# Editing an antibody Fv against a phage minor tail protein

An arginine on a short helix, with a lysine one turn away and loops nearby, was the most distinctive residue of this site on the minor tail protein from Caudoviricetes.

Target sequence: MQTHAKHPADVRDLTFGFTKFLGRTGDSIASASFTADPGLTLGSNTHTLGVATVRVSGGAVDTDYRVTCSVTTSSGQIVNRSVIVQVRDL

Starting antibody Fv: VH: QVQLQQWGAGLLKPSETLSLTCAVYGGSFSDYILSWIRQPPGKGLEWIGEIDDDGDPNYNPSLKSRVTMSVDTSKNQFSLKVSSVTAADTAVYFCARLDYDKTLSWVWGKGTTVTVSS VL: QSVLTQPPSASGTPGQRVSISCSGSSSNIGGYYVWWYQQLPGTAPKLLIFLNSLRPSGVPDRFSGSKSGTSASLAISGLRSEDEADYYCAARDSSINGWVFGTGTKVTVL

Predicted starting complex, target first:
């Protein structure tokens, strides 16, 4: 599971890549949704056929937050990927 | 945008090894599937195989025993070798990168004509 | 040996509709999406249809694709002389963990 550090005042985009999985199965992203542990704010999101992106902001200093991307593929598969956002006074 | 440039020897004798290289410009090499596809004169398209940026290949079973693919991530290049060539390996060889941003289809190189003489 | 079967040729006069079939199996078209390519002489293939029926930007809507069971079809309505080309279907195939192409169809405009 990947880890990303951010300052509490940072507004950053997180990307979730599915390109190898989708290429090996001949499939694509049909929709993407995101959840996060309480305290971290999720903003706008978008996806391509192989990559999903969400904007994150906020969070309390010295706190770790899990952000999960849930993708439904065009063939109907559901794939989840998570990262840890570490909020630190950088 | 993304462009593929390919090169290698175009004239071979039977039993030699075909060696082609393809470079990716104007786009990312990481996290993409990279492919080789060939077309004999007057015939259809044949998928040779694919490889990812970690060097993990899948080969067409009909060619697997003679095919080796490799990647050089520092140069954004990937390569095809076909050993023990015969006249049946005469074809136009295309390199391609699978485009996940729009169509889930290959962005194609221009092709390299390979002729195996007698 | 996984292969997608197409008729070797198809023809029509300008303005007519031409359909090209692509027959596969449960390991390819039955479980995966279909792509269609146009190839003019001396060129690399050009994408016409992806994900069974979607057209990339710049491909006219007189090209349409469909899939049913283990078979797919490309239709060209309003046939034009510039449509004279070779056409290939393609799909992923689970039995080889790779791609298979159709045998190709030469479209002739009379």
């Amino acid at each position: 599971m990947q880890t990303h550090a951010k300052h509490p005042a940072d507004v950053r985009d997180l990307t979730f890549g599915f390109t190898k999985f989708l290429g090996r199965t001949g499939d694509s992203i049909a929709s993407a949704s995101f959840t996060a542990d309480p305290g971290l704010t999720l903003g706008s999101n978008t996806h391509t056929l192989g990559v999903a992106t969400v904007r994150v902001s906020g969070g309390a200093v010295d706190t770790d937050y899990r952000v999960t991307c849930s993708v439904t593929t065009s063939s109907g598969q559901i794939v989840n990927r998570s990262v840890i956002v570490q909020v630190r006074d950088l | 945008q993304v462009q593929l440039q390919q090169w290698g020897a175009g004239l071979l004798k039977p039993s030699e090894t075909l060696s082609l290289t393809c470079a990716v410009y104007g786009g990312s090499f990481s996290d993409y599937i990279l492919s080789w596809i060939r077309q004999p004169p007057g015939k259809g398209l044949e998928w040779i195989g694919e490889i990812d940026d970690d060097g993990d290949p899948n080969y067409n079973p009909s060619l697997k025993s003679r095919v080796t693919m490799s990647v050089d991530t520092s140069k954004n290049q990937f390569s095809l070798k076909v050993s023990s060539v015969t006249a049946a390996d005469t074809a136009v060889y295309f390199c391609a990168r699978l485009d996940y941003d729009k169509t889930l289809s290959w962005v194609w190189g221009k092709g390299t004509t390979v002729t195996v003489s007698s | 040996q996984s292969v997608l079967t197409q008729p070797p040729s198809a023809s029509g006069t300008p303005g007519q509709r031409v359909s090209i079939s692509c027959s596969g199996s449960s390991s390819n078209i039955g479980g995966y999406y279909v792509w269609w390519y146009q190839q003019l002489p001396g060129t690399a293939p050009k994408l016409l249809i992806f994900l069974n029926s979607l057209r990339p930007s710049g491909v006219p809507d007189r090209f349409s694709g469909s899939k049913s069971g283990t078979s797919a079809s490309l239709a060209i309505s309003g046939l034009r002389s510039e449509d004279e080309a070779d056409y290939y279907c393609a799909a992923r195939d689970s039995s080889i963990n790779g791609w298979v192409f159709g045998t190709g169809t030469k479209v002739t405009v009379l």

All structures and changes in binding came from computation, not measurement. Numbering is sequential along each chain, and binder residues are marked VH or VL.

## Step 1: VH N58Y and VL Y33H

These edits went into CDR-H2 and CDR-L1 of a starting design too uncertainly placed to assign contacts. Predicted affinity rose sharply, and both were kept. VH Y58 lay against target R24, while VL H33 hydrogen-bonded to target D27 and touched S74. An aromatic face suits arginine, and histidine can donate a hydrogen bond to aspartate, so either edit may have helped.

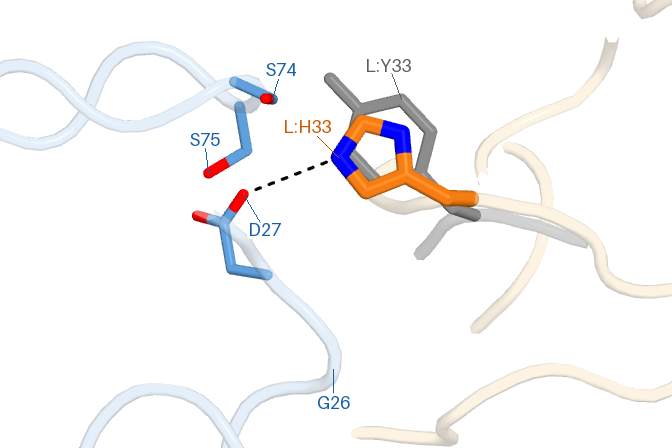
VL Y33H, with the old side chain gray and the new orange, beside target G26, D27, S74 and S75 in blue. These views use one predicted model apiece and draw its polar contacts as dashes; the text goes by what most predictions agree on, which may be fewer bonds.

## Step 2: VH L98P/L104I

In CDR-H3, VH L98 had touched target G23, and VH L104 target S28 and L49. The variant ranked about level with the best design so far and was dropped. The proline had no stable contact and the isoleucine kept only target L49, but new hydrogen bonds to target T19 and T48 perhaps compensated.

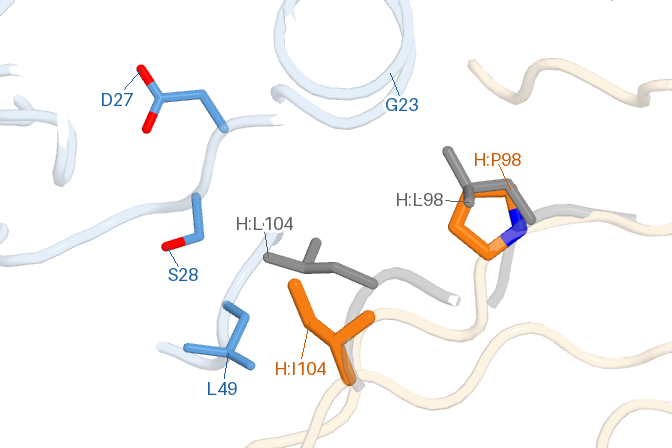
VH L98P/L104I near target G23, D27, S28 and L49.

## Step 3: VH Y32Q/W106Q

Glutamine replaced two aromatics, in CDR-H1 and CDR-H3, that had no lasting target contact. The calculation favored the pair, which was carried forward. VH Q32 only grazed target K20, and VH Q106 had no stable partner. The benefit may have been indirect: VH Y100 gained packing with target L49, as VL H33 and L51 did with target D27, although VH L98 and L104 lost packing.

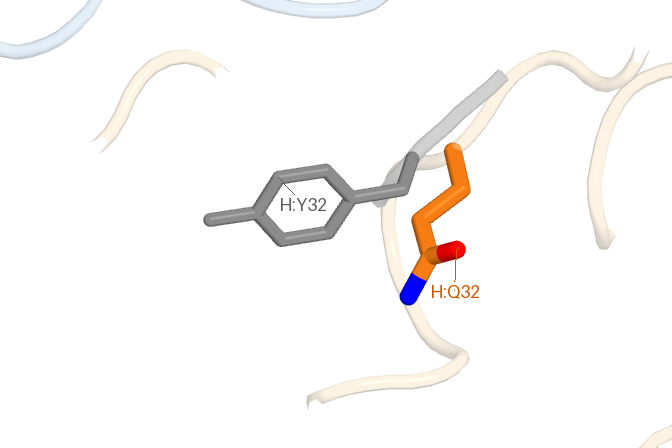
VH Y32Q, with no target residue close enough to draw.

## Step 4: VH D31W/I33K

In CDR-H1, VH D31 had touched target K20 and hydrogen-bonded through its backbone to target T19. VH I33 had rested on target K20, G23 and R24. The variant was a far poorer predicted binder and could not be placed reliably. Lysine beside two positive residues may have been repelled, or tryptophan may have been too bulky.

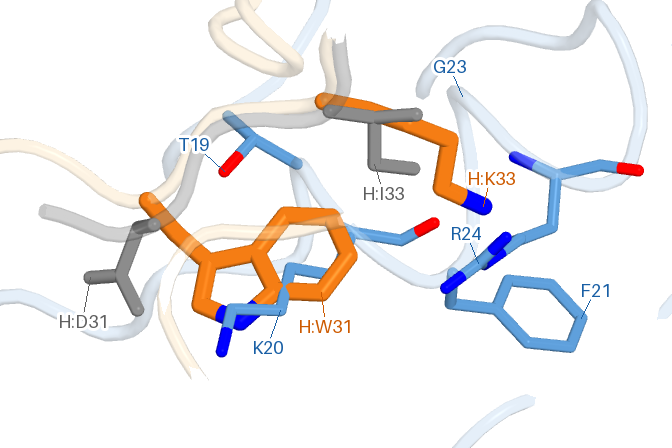
VH D31W/I33K laid onto the earlier pose, near target T19, K20, G23 and R24.

## Step 5: VH D31S and VL W99N

VH D31, beside target T19 and K20, was edited along with VL W99, which had covered target G26 from CDR-L3. Predicted affinity fell steeply, leaving no trustworthy pose. Glycine exposes backbone for a broad ring to lie on, so losing the tryptophan plausibly hurt, though the serine may also have contributed.

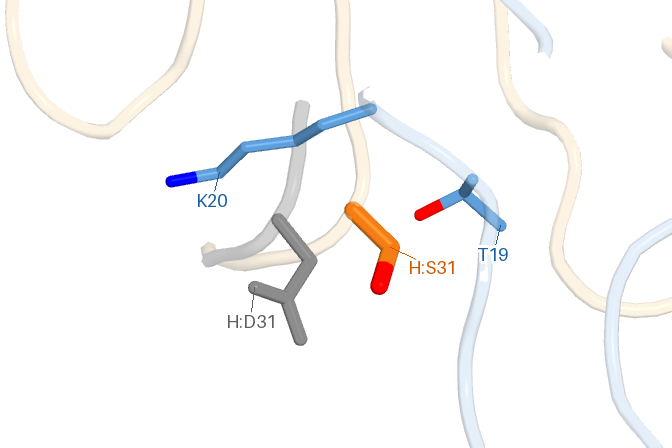
VH D31S laid onto the earlier pose, near target T19 and K20.

## Step 6: VH D31Q/D52Y/D54Y/T103I

In CDR-H2, VH D52 and D54 had formed salt bridges with target R24 and K20, respectively. VH D31 had bonded to target T19, and VH T103 had grazed target L49. The design ranked worse. VH Q31 hydrogen-bonded to target T19 and VH Y52 lay along the helix, but VH Y54 found no partner and VH I103 made only light contact. Losing two salt bridges probably outweighed a new one between VH D56 and target K20.

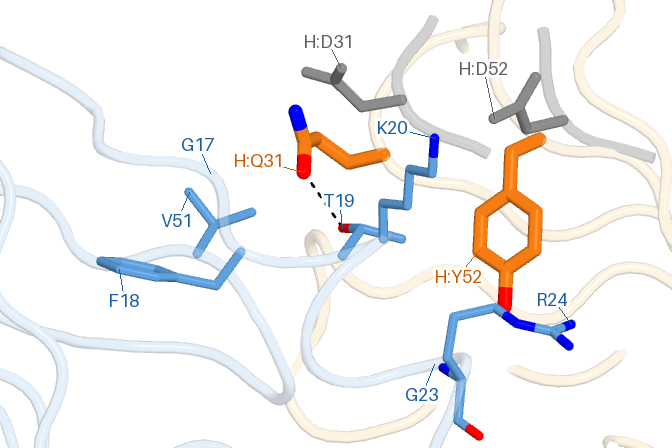
VH D31Q/D52Y near target T19, K20, R24 and V51, with the old binder laid onto the new pose.

## Step 7: VH I33Q/Y100N

VH I33 had sat on the target helix. VH Y100, in CDR-H3, had packed against target T19, L22, L49 and G50 and hydrogen-bonded to the backbone of L22 and D27. The calculation strongly disfavored the variant. No dependable pose emerged, perhaps because two polar amides could not replace so much nonpolar packing.

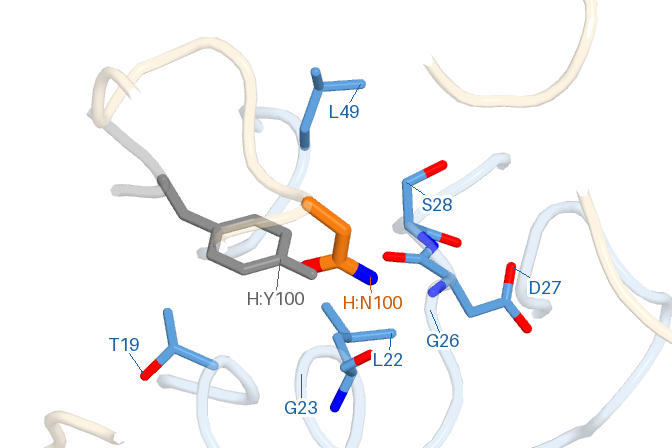
VH Y100N laid onto the earlier pose, near target T19, L22, D27 and L49.

## Step 8: VL Y32R/H33W

VL Y32 had leaned on target T25, and VL H33 had hydrogen-bonded to target D27 and S74. This pair ranked far worse. The arginine bonded to the backbone of target T25, while the tryptophan covered target G26, D27, S74 and S75 without histidine's hydrogen bonds. Those losses, along with bonds lost by VH D31 and Y100, may explain the drop.

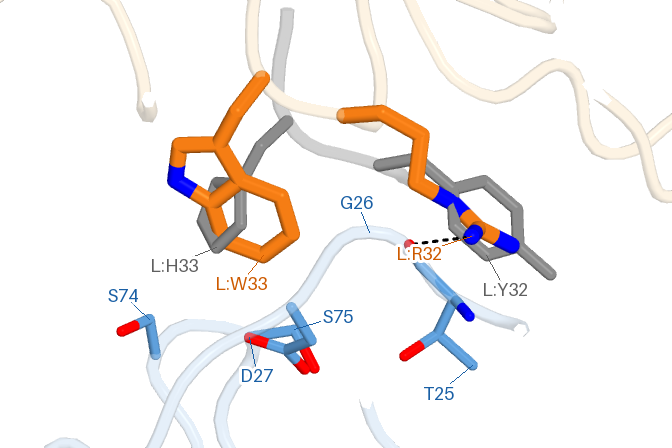
VL Y32R/H33W near target T25, D27, S74 and S75.

## Step 9: VH Y58N and VL H33Y

Restoring two starting residues removed the ring on target R24 and the histidine on target D27 and S74. Predicted affinity fell. VH N58 scarcely reached target R24, and VL Y33 bonded to the backbone of target S74 and S75 but missed D27. This supported the reading of step 1, still without separating the two positions.

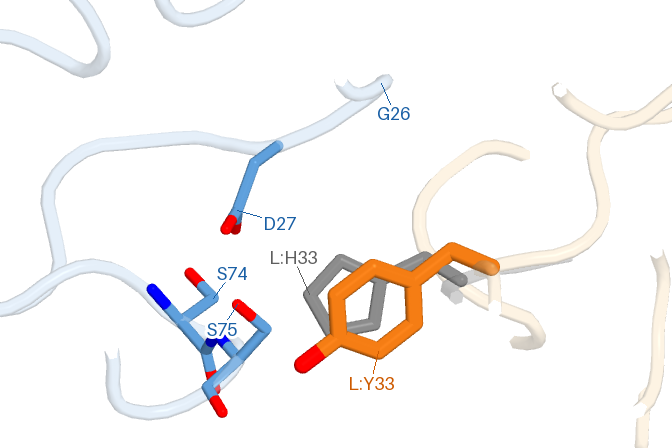
VL H33Y near target G26, D27, S74 and S75.

## Step 10: VH I51L and VL Y32F

VH I51 had only brushed target R24, and VL Y32 had rested on target T25. The result was a much poorer predicted binder, with no reliable placement. The contacts did not explain so large an effect from such conservative edits.

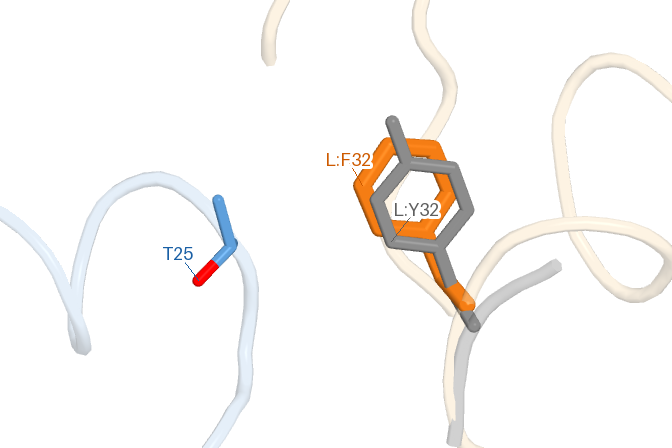
VL Y32F beside target T25.

## Step 11: VH D56S/Y58I and VL H33Y/R92K

VH D56, VH Y58 and VL R92 had all contacted target R24, while VL H33 had held target D27. The set was disfavored by the calculation. All three replacements around target R24 still reached it, but VL K92 lacked arginine's packing on target R24 and T25. VL Y33 again missed target D27, a possible cause shared with step 9.

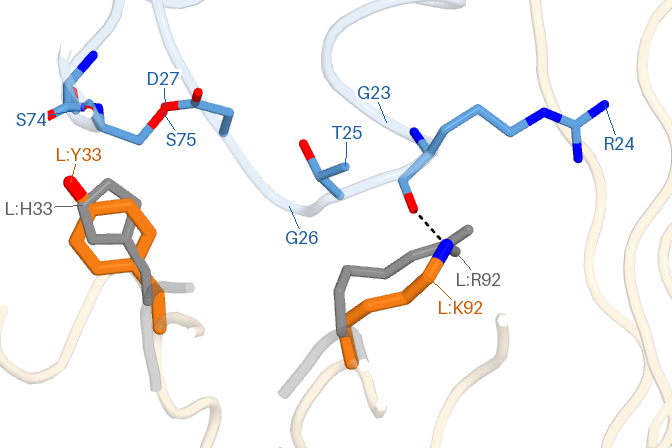
VL H33Y/R92K near target R24, T25, D27 and S74.

## Step 12: VH I33V/Y58D/L98P/K102E

VH I33 and Y58 had both pressed on target R24, VH K102 had skimmed target T48, and VH L98 had no stable contact. Predicted affinity dropped greatly, and the pose changed. VH V33 touched only target K20, VH E102 met target V51, and VH D58 and P98 had no lasting partners. Losing the tyrosine may have mattered, but the shifted pose obscured individual effects.

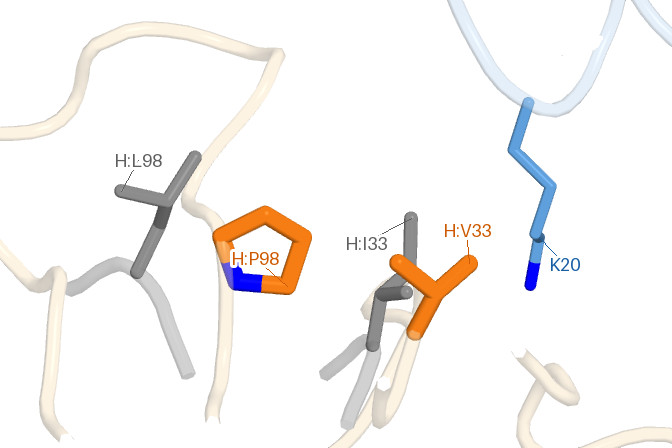
VH I33V/L98P near target K20, with the old binder laid onto the new pose.

## Step 13: VH Y100T and VL Y32H

VH Y100 had bridged the target's helix and L49 loop, and VL Y32 had touched target T25. The variant ranked worse. Both smaller replacements made only glancing contacts, suggesting that they lacked the reach of tyrosine.

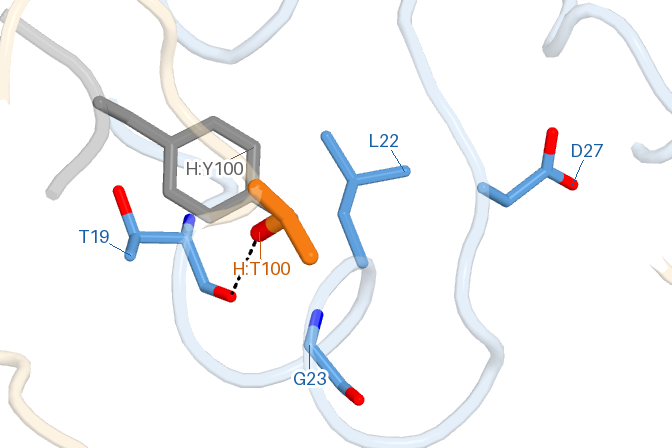
VH Y100T near target T19, L22, G23 and D27, with the old binder laid onto the new pose.

## Step 14: VH D53W/Y100M

VH D53 had formed a salt bridge with target K20, and VH Y100 had supplied both packing and hydrogen bonds around target L22. The design was a poorer predicted binder. Tryptophan made no stable contact, and methionine kept only the packing on target T19 and L22. Hydrophobic bulk apparently could not substitute for the lost polar interactions.

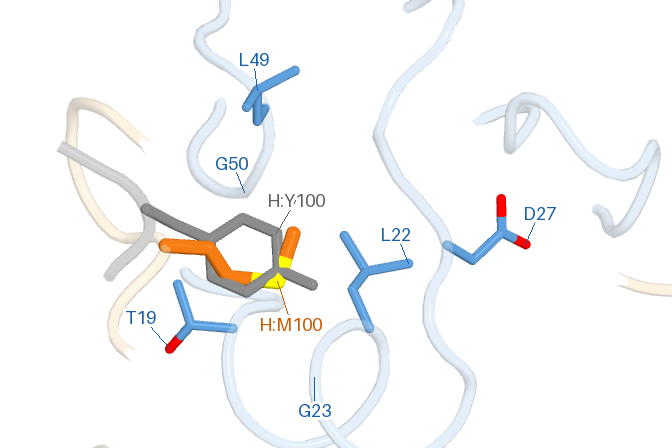
VH Y100M near target T19, L22, D27 and L49.

## Step 15: VH I33V/L34Y/D101G/L104I

VH I33 had touched target K20, G23 and R24, while VH L34 had no stable contact. VH D101 and L104 had grazed target T48 and L49, respectively. Predicted affinity rose over the best design so far, and all four edits were kept.

VH V33 retained target K20 and R24, and VH Y34 gained no partner. VH G101 formed a backbone-to-backbone hydrogen bond with target L49, against which VH I104 packed. Glycine's flexibility may have let the loop approach, though no edit was tested alone.

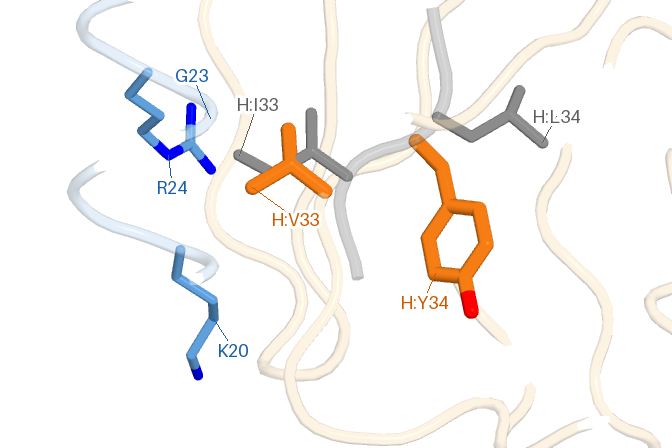
VH I33V/L34Y near target K20, G23 and R24.

## The resulting design and the target's preferences

The best design overall carried VH Y32Q/I33V/L34Y/N58Y/D101G/L104I/W106Q and VL Y33H. It ranked far better than the start, with a moderately confident predicted interface.

Final sequence: VH: QVQLQQWGAGLLKPSETLSLTCAVYGGSFSDQVYSWIRQPPGKGLEWIGEIDDDGDPYYNPSLKSRVTMSVDTSKNQFSLKVSSVTAADTAVYFCARLDYGKTISQVWGKGTTVTVSS VL: QSVLTQPPSASGTPGQRVSISCSGSSSNIGGYHVWWYQQLPGTAPKLLIFLNSLRPSGVPDRFSGSKSGTSASLAISGLRSEDEADYYCAARDSSINGWVFGTGTKVTVL

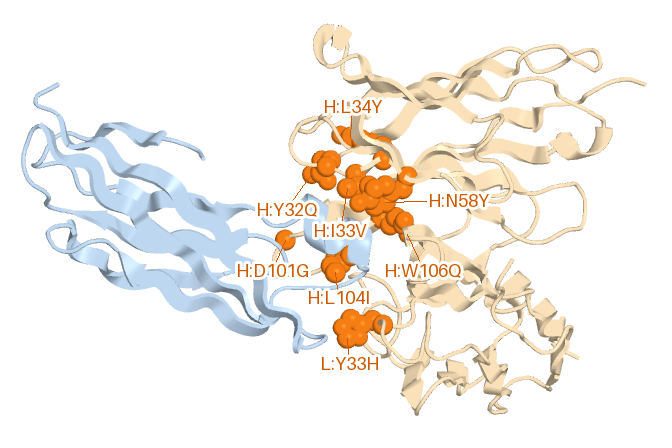
The final complex, with the target pale blue, the binder pale orange and side chains that differ from the start as orange spheres.

The predictions favored meeting the target's positive helix with acids: VH E50 and D52 for target R24, and VH D53 and D54 for target K20. Packing came from an aromatic at VH 58 and isoleucine or valine at VH 33. In CDR-H3, they favored tyrosine at VH 100 for both its ring and its hydrogen bonds, with VH G101 and I104 against target L49.

In VL, the favored designs offered H33 to target D27 and S74, VL Y32 and R92 to target T25, and VL W35 and W99 to target G26.

Edits always came in groups, so the warnings are tentative. The predictions favored avoiding charged or polar residues at VH 33, aromatics in place of the CDR-H2 acids, and replacements for VH D31, Y58 and Y100 or VL Y32, H33 and W99.